# A nanobody against a RelE/StbE family toxin

The target is a RelE/StbE family mRNA interferase, the toxin of a type II toxin-antitoxin system from Bdellovibrionota. The site is a mostly helical surface near its N terminus, with an adjoining strand and loop.

Target sequence: MYAVDLSRVEKQLRKIPNEIVARLQRWARTVEEFGLPEARKVKGYHDEPLHGQRRGQRSIRLGIKWRAIYGESESDELIMVIVEEITPHDYRTK

Starting nanobody: QVQLVESGGGLVQAGGSLRLSCAASGSISSLNVMGWYRQAPGKQRELVAAIDIDGHAEYADSVKGRFTISRDNAKNTVYLQMNSLKPGDTAVYYCNLDNFRRGRWVYYWGQGTQVTVSS

The two are predicted to dock like this:
């Protein structure tokens, strides 16, 4: 069973465009209803692993400029999908 | 504790119009998304339209140009104007509210209202 925890980004959610919040909401709903493996099949989110200091975390795309960074934590029968950060994408970098 | 009250469904001839309404009551966060889903017999429930608190709307491809979602934030009410109805629009329509509480979205559903489009 999956749950998406956004408590670490709640203040950010109040400051970013609401259409980006709505995209994150739809992703979270998919994860909780169908699981993270099924959510990763949705092409529009471009779910991909991260490297370096963020090894073990992944990112999804929420729009042209926005990404959410998340990790997983398993406890008993529950997999917590923890959204760590919502960040604007800098198109000047790769 | 959120309640959703739907209205406006019914029987209509092809080419006709209906307007669905759904009033939400209770403790509703400003980080909410409202919308409409539908389910025809033997099919999976599908998104029809969704709208955020700023009025940004998304539509299923099958209803673009025919359906319009809108909301009245003062009344916590979402509307679906359905024009140029086709027999393929026949389904139970469900109001949906995705409310944000304590770091998570909580999903609320109406009981559904039948829309039947006769040829």
């Amino acid at each position: 069973m999956y749950a998406v925890d956004l408590s670490r980004v709640e203040k950010q959610l109040r400051k970013i465009p609401n259409e980006i919040v709505a995209r994150l909401q739809r992703w979270a709903r998919t994860v909780e209803e169908f699981g993270l493996p099924e959510a990763r099949k949705v092409k529009g989110y471009h779910d991909e692993p991260l490297h370096g200091q963020r090894r073990g975390q992944r990112s999804i795309r929420l729009g042209i400029k926005w990404r959410a960074i998340y990790g997983e934590s398993e406890s008993d029968e529950l997999i917590m999908v923890i959204v760590e950060e919502i960040t604007p994408h800098d198109y000047r970098t790769k | 504790q959120v309640q959703l009250v739907e209205s406006g469904g019914g029987l209509v001839q092809a080419g006709g119009s209906l307007r669905l309404s759904c009033a939400a009551s209770g403790s509703i966060s400003s980080l909410n998304v409202m919308g409409w889903y539908r389910q025809a017999p033997g099919k999976q429930r599908e998104l029809v339209a969704a709208i955020d608190i700023d009025g940004h709307a998304e539509y299923a491809d099958s209803v673009k140009g025919r359906f319009t979602i809108s909301r009245d934030n003062a009344k916590n009410t979402v509307y679906l104007q359905m024009n140029s109805l086709k027999p393929g629009d026949t389904a139970v329509y469900y109001c949906n509210l995705d409310n944000f509480r304590r770091g998570r979205w909580v999903y609320y559903w109406g009981q559904g209202t039948q829309v039947t489009v006769s040829s």

Numbering runs sequentially along each chain, without an antibody scheme. The site covers target strand residues A3 to D5, loop residues L6 and S7, and helical positions from E10 to F34. All structures here are modeled, so every effect on binding is a prediction. Each candidate mutates the nanobody and is compared with the reference, the best design so far.

## The helical face

For the candidate with V33->T and W105->Y, the interface is predicted to bind worse. In the reference, V33 in CDR1 touches target A22, while W105 in CDR3 spans target L6, V21, L24, Q25 and A28. The candidate cannot be placed reliably. Both mutations add polarity at largely nonpolar contacts, so either could be responsible.

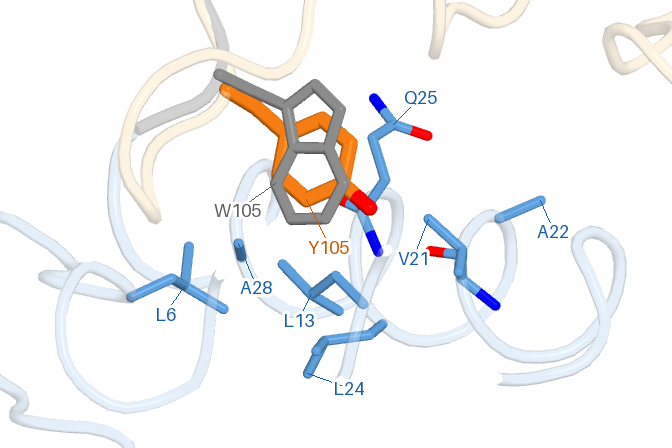
W105->Y overlaid on the reference pose, with the old side chain gray, the new one orange and target residues including L6, V21 and Q25 blue. Dashes in these pictures mark polar contacts in a single prediction; the discussion ignores those that don't recur across predictions.

Against the target, the F100->Y candidate performs worse than the reference in the prediction. F100 in CDR3 rests against target L6, E10 and L13. Tyrosine adds only a hydroxyl, but no dependable pose emerges, so the contacts cannot explain its cost in this background.

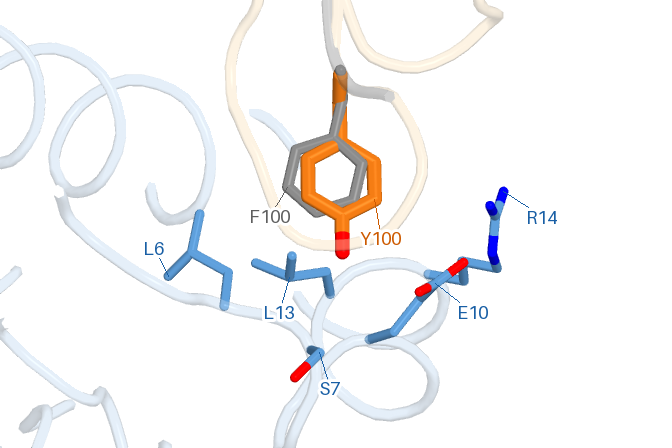
F100->Y beside target L6, E10 and L13.

The binder bearing V33->F is predicted to engage the target far more tightly than the reference does. Valine reaches only target A22, whereas phenylalanine also meets V21 and Q25. The larger ring probably buries more of the helix surface. This candidate becomes the reference.

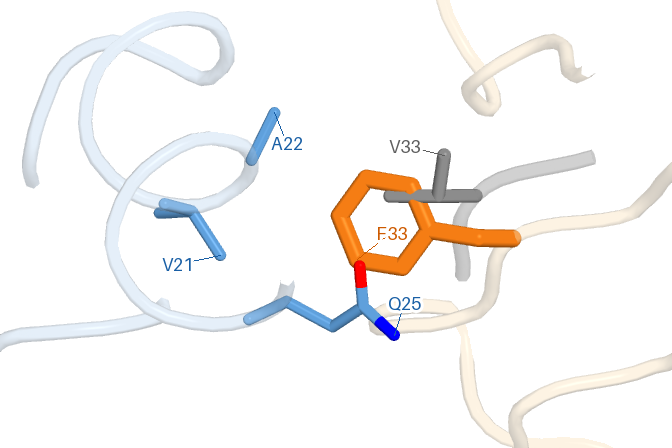
V33->F beside target V21, A22 and Q25.

The F33->H candidate is expected to bind less strongly. Histidine keeps target A22 and Q25 but loses V21, suggesting that a smaller, more polar ring covers this hydrophobic spot less well. F33 stays.

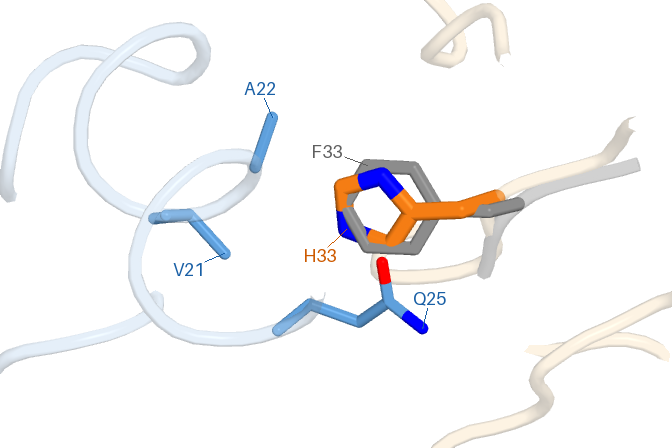
F33->H with target V21, A22 and Q25.

N96->G makes predicted binding weaker. N96 in CDR3 hydrogen-bonds to target R29, while glycine has no lasting contact. The missing bond, or added flexibility at the loop's base, may account for the loss.

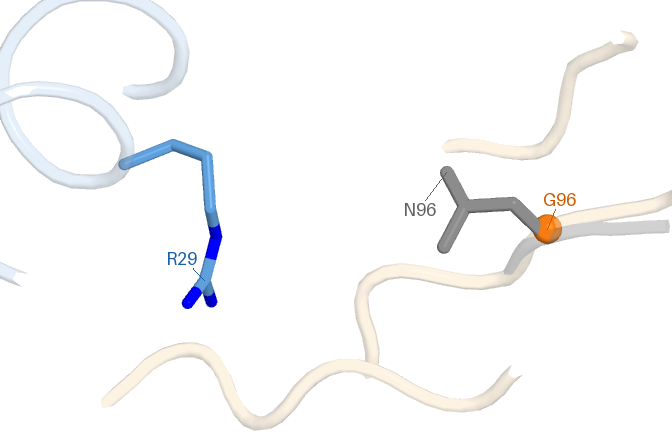
N96->G near target R29.

## CDR3 and its neighboring loops

With S30->D, A57->T and W105->L, the modeled association deteriorates sharply. In the reference, S30 hydrogen-bonds to target R14, A57 has no regular partner, and W105 covers target L6, V21, Q25 and A28. The candidate's placement is uncertain. Leucine may be too small to replace the indole, though the other mutations could contribute.

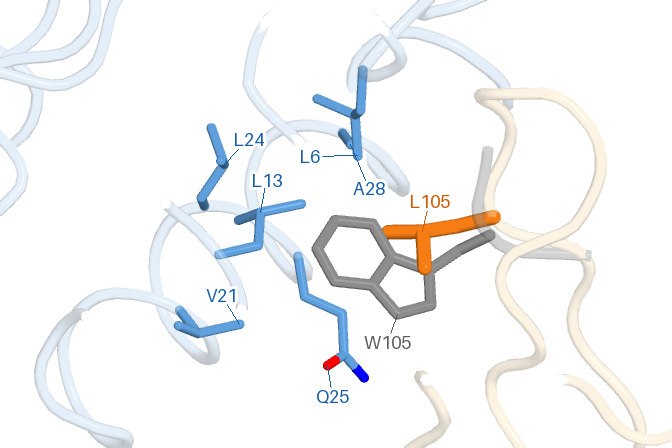
W105->L among target L6, V21, Q25 and A28.

For the candidate with D54->L, G103->L and R104->T, the interface is predicted to bind far worse. The reference has a hydrogen bond from D54 to target N18, a backbone hydrogen bond between G103 and target L6, and a salt bridge from R104 to target E32. No reliable pose remains. Losing polar partners and crowding the backbone contact are both plausible causes.

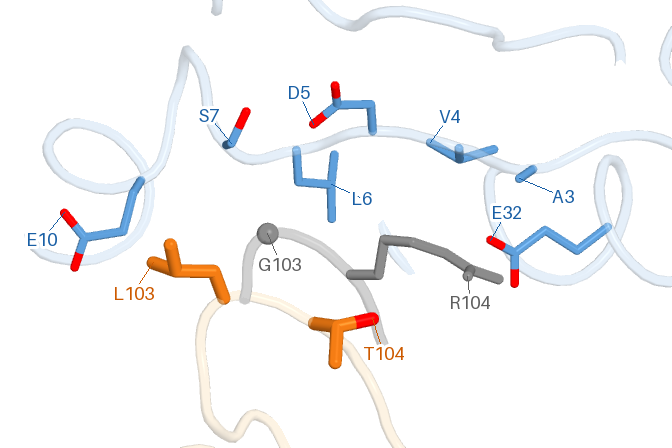
G103->L and R104->T near target V4, L6 and E32.

The candidate with L31->I and D98->R performs far worse than the reference in the model, and its orientation is unresolved. L31 lies against target L13 and R14, while D98 hydrogen-bonds to target Q25 and pairs with R29. Arginine would put like charges together, a likely penalty that cannot be separated from the isoleucine's effect.

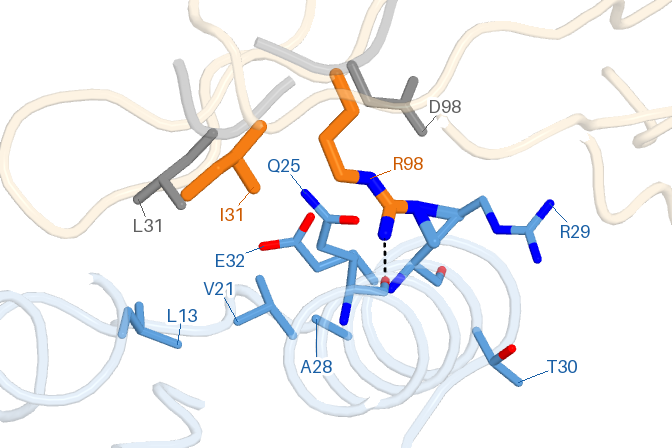
D98->R and L31->I with target L13, V21, Q25 and R29.

The binder bearing G103->I and Y107->F is predicted to engage the target far less tightly. G103 bonds to the backbone of target L6, and Y107 leans on target R29. A branched side chain might obstruct the close backbone approach, but without a trustworthy pose the lost hydroxyl remains a possible cause too.

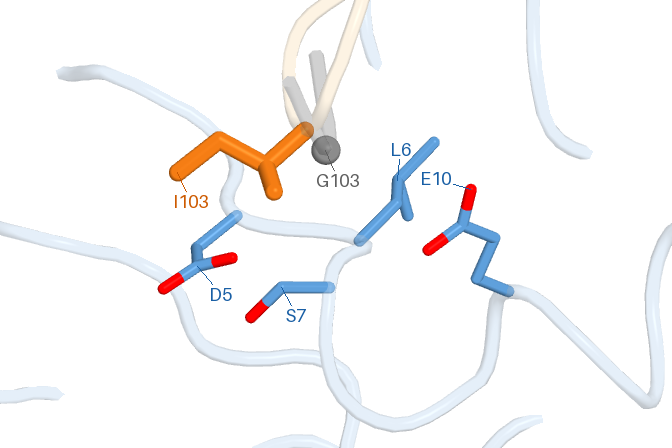
G103->I beside target D5, L6 and S7.

## The CDR1 and CDR3 surface

The candidate with S30->W, E58->D and F100->Y is expected to bind more strongly, and it becomes the reference. W30 trades serine's hydrogen bond to target R14 for packing against L13 and R14. Y100 keeps the phenylalanine's contacts and adds a hydrogen bond to target E10, while the shorter D58 gives up the salt bridge to target R26.

Elsewhere, binder L31 shifts from target L13 and R14 to V21, binder W105 leaves that valine, and binder R104 gains a hydrogen bond to the target V4 backbone. Since F100->Y alone is unfavorable in the starting design, it either depends on its surroundings or is offset here by another mutation.

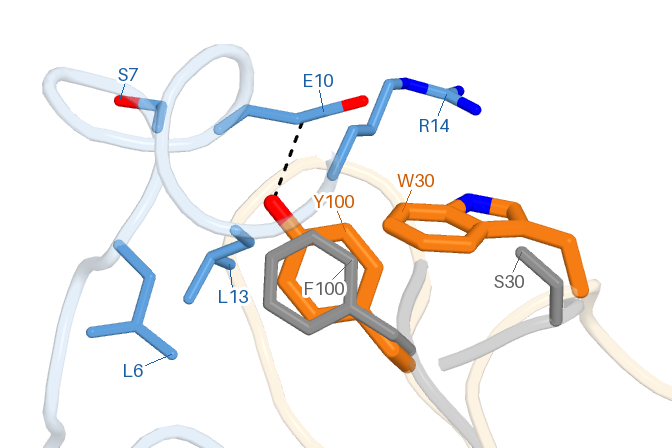
F100->Y and S30->W with target L6, E10, L13 and R14.

Together, G103->A, R104->E and Y107->F make predicted binding much weaker, leaving no credible pose. In this reference, target E32 forms a salt bridge with binder R104 and a hydrogen bond with binder Y107. Glutamate would likely repel it, and phenylalanine cannot supply the bond. Even alanine might also disturb the backbone contact with target L6.

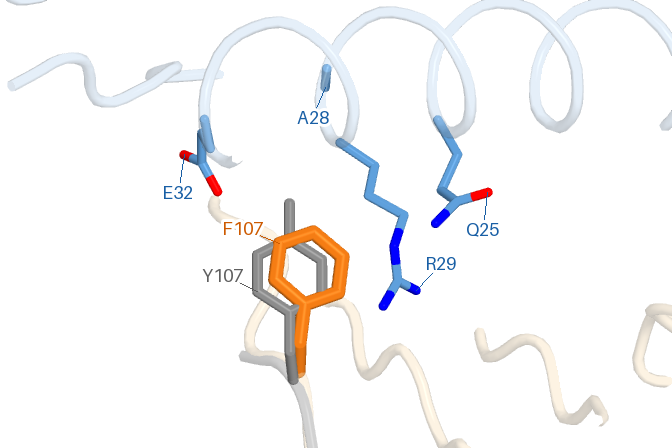
Y107->F overlaid on the reference pose near target Q25, R29 and E32.

With D98->T, G103->L and Y107->E, the computed association deteriorates greatly, and the new contacts are uncertain. The mutations remove the charge paired with target R29, add bulk at the backbone bond to target L6, and replace a ring touching target R29 and E32 with an acid. Any of these could contribute.

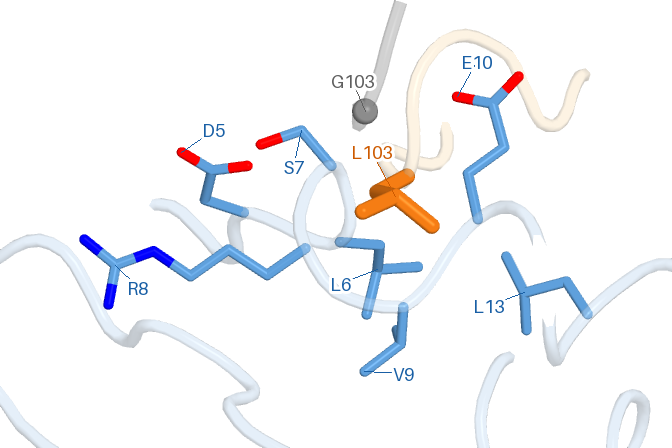
G103->L overlaid on the reference pose beside target L6, S7 and E10.

For the W30->G candidate, the interface is predicted to bind far worse. Glycine loses the packing on target L13 and R14. Binder L31 moves from target V21 back to L13, and binder Y107 stops packing against target E32. This single mutation supports an important role for W30, probably in covering the leucine and the arginine's aliphatic stem, although glycine may also loosen CDR1.

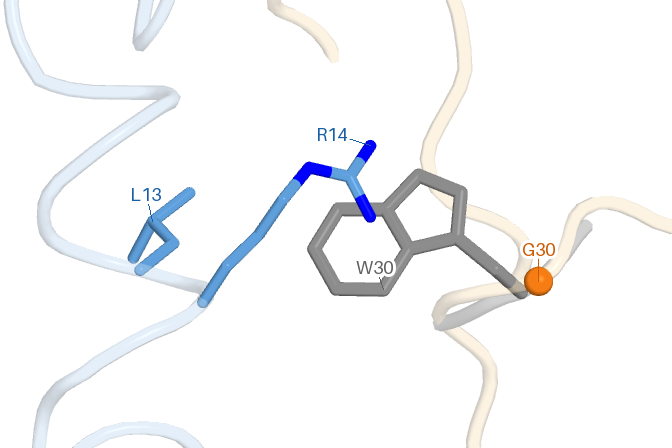
W30->G beside target L13 and R14.

## CDR2 and the wider interface

Against the target, the candidate with D52->T and D98->T is predicted to perform better, and both mutations carry forward. D52 only grazes target N18, whereas T52 settles against it. T98 still touches target Q25 but loses the hydrogen bond there and the salt bridge to R29.

Binder Y37 and N96 also lose their hydrogen bonds to target R29, while binder L31, D54 and W105 gain packing on target L13, N18 and V21, respectively. Closer packing and less charge to desolvate may outweigh the lost bonds, but neither threonine is tested alone.

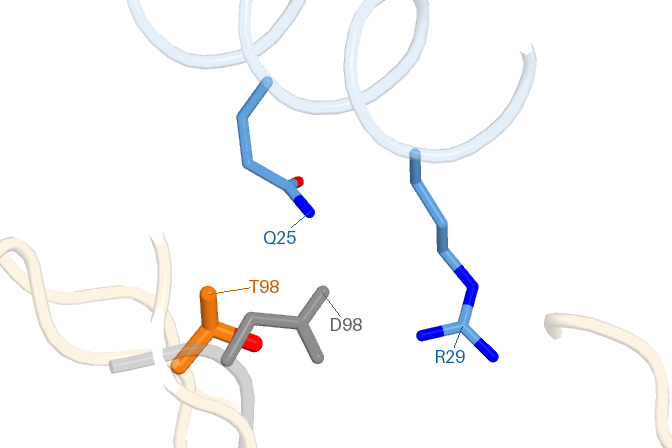
D98->T with target Q25 and R29.

The binder bearing T52->L and D58->R is predicted to engage the target far less tightly than the reference does. T52 sits against target N18, and D58 just brushes target A22. The candidate finds no convincing placement. Leucine may crowd the asparagine, or arginine may be unwelcome near target R23 and R26.

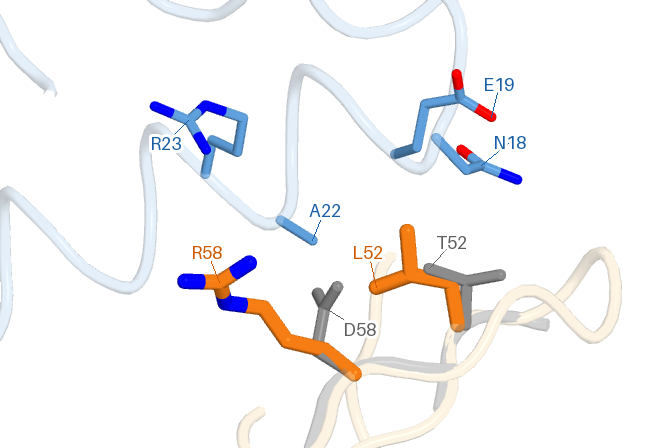
T52->L and D58->R overlaid on the reference pose with target N18, E19, A22 and R23.

The candidate with F33->L and D54->E is expected to bind less strongly. L33 retains target A22 and Q25 but, like valine and histidine, misses V21. The longer E54 touches target N18 without the aspartate's hydrogen bond, although binder T52 now makes one. Either loss could matter.

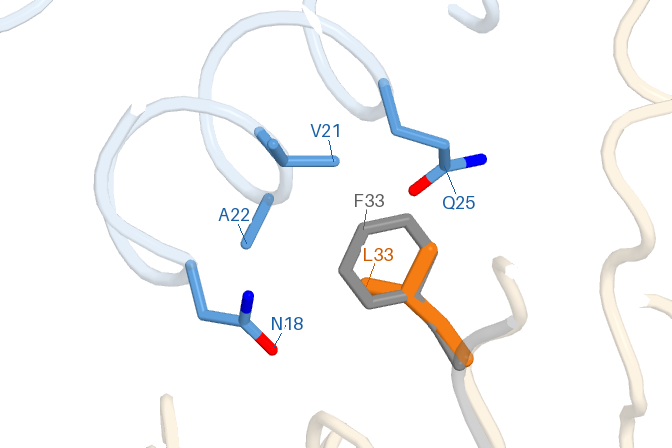
F33->L beside target N18, V21, A22 and Q25.

L31->Y with R104->I makes predicted binding much weaker, with no well-defined pose. L31 fits against target L13 and V21, where tyrosine may be too large. Isoleucine cannot reproduce the arginine's polar links to the target V4 backbone and E32.

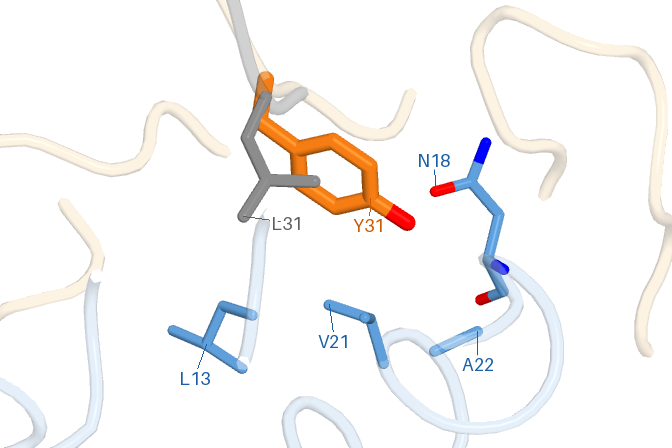
L31->Y among target L13, N18, V21 and A22.

With R104->A, the modeled association deteriorates. Alanine keeps no persistent contact, giving up the hydrogen bond to target V4 and the salt bridge to E32. Arginine's reach and charge therefore appear useful in their own right, and the reference stands.

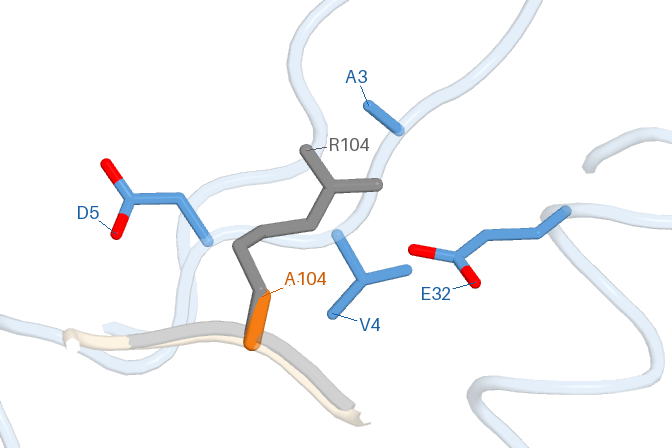
R104->A near target A3, V4, D5 and E32.

## The whole interface

The best design carries S30->W, V33->F, D52->T, E58->D, D98->T and F100->Y. Its interface is modeled with confidence, and it is predicted to bind far better than the starting nanobody.

Final sequence: QVQLVESGGGLVQAGGSLRLSCAASGSISWLNFMGWYRQAPGKQRELVAAITIDGHADYADSVKGRFTISRDNAKNTVYLQMNSLKPGDTAVYYCNLTNYRRGRWVYYWGQGTQVTVSS

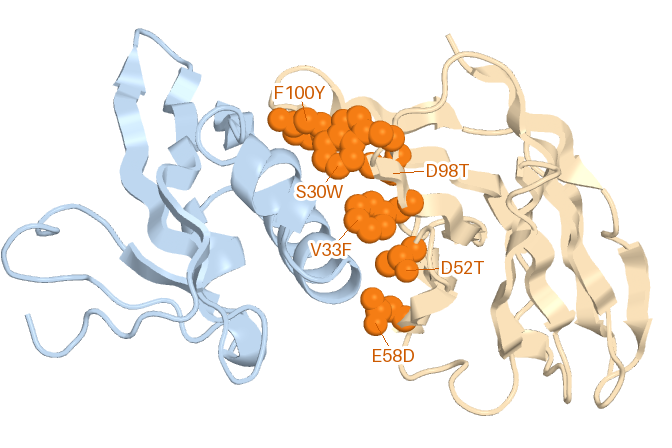
The final complex, with the target pale blue, the binder pale orange and side chains that differ from the start as orange spheres.

The predictions favor broad aromatic coverage of the target's helices. The clearest cases are binder F33 over target V21, A22 and Q25, and binder W30 over target L13 and R14. Binder L31, Y100 and W105 extend that surface toward target L6, although their individual benefits are less certain.

Around this core, the predictions favor a long cation at binder position 104 to reach target V4 and E32, and asparagine over glycine at 96. Threonines at binder positions 52 and 98 are jointly preferred to aspartates, with D54 retaining a hydrogen bond to target N18. Salt bridges vary in value, since those to target R26 and R29 disappear in improved candidates.

The models also favor keeping binder G103 against the target L6 backbone: every candidate replacing it fares far worse, though always with other mutations present. They argue against shrinking the binder's aromatics at 30, 33 and 105 and, more tentatively, against added bulk at 31 or 52, acids facing target E32, and positive charge facing the target's arginine-rich helix.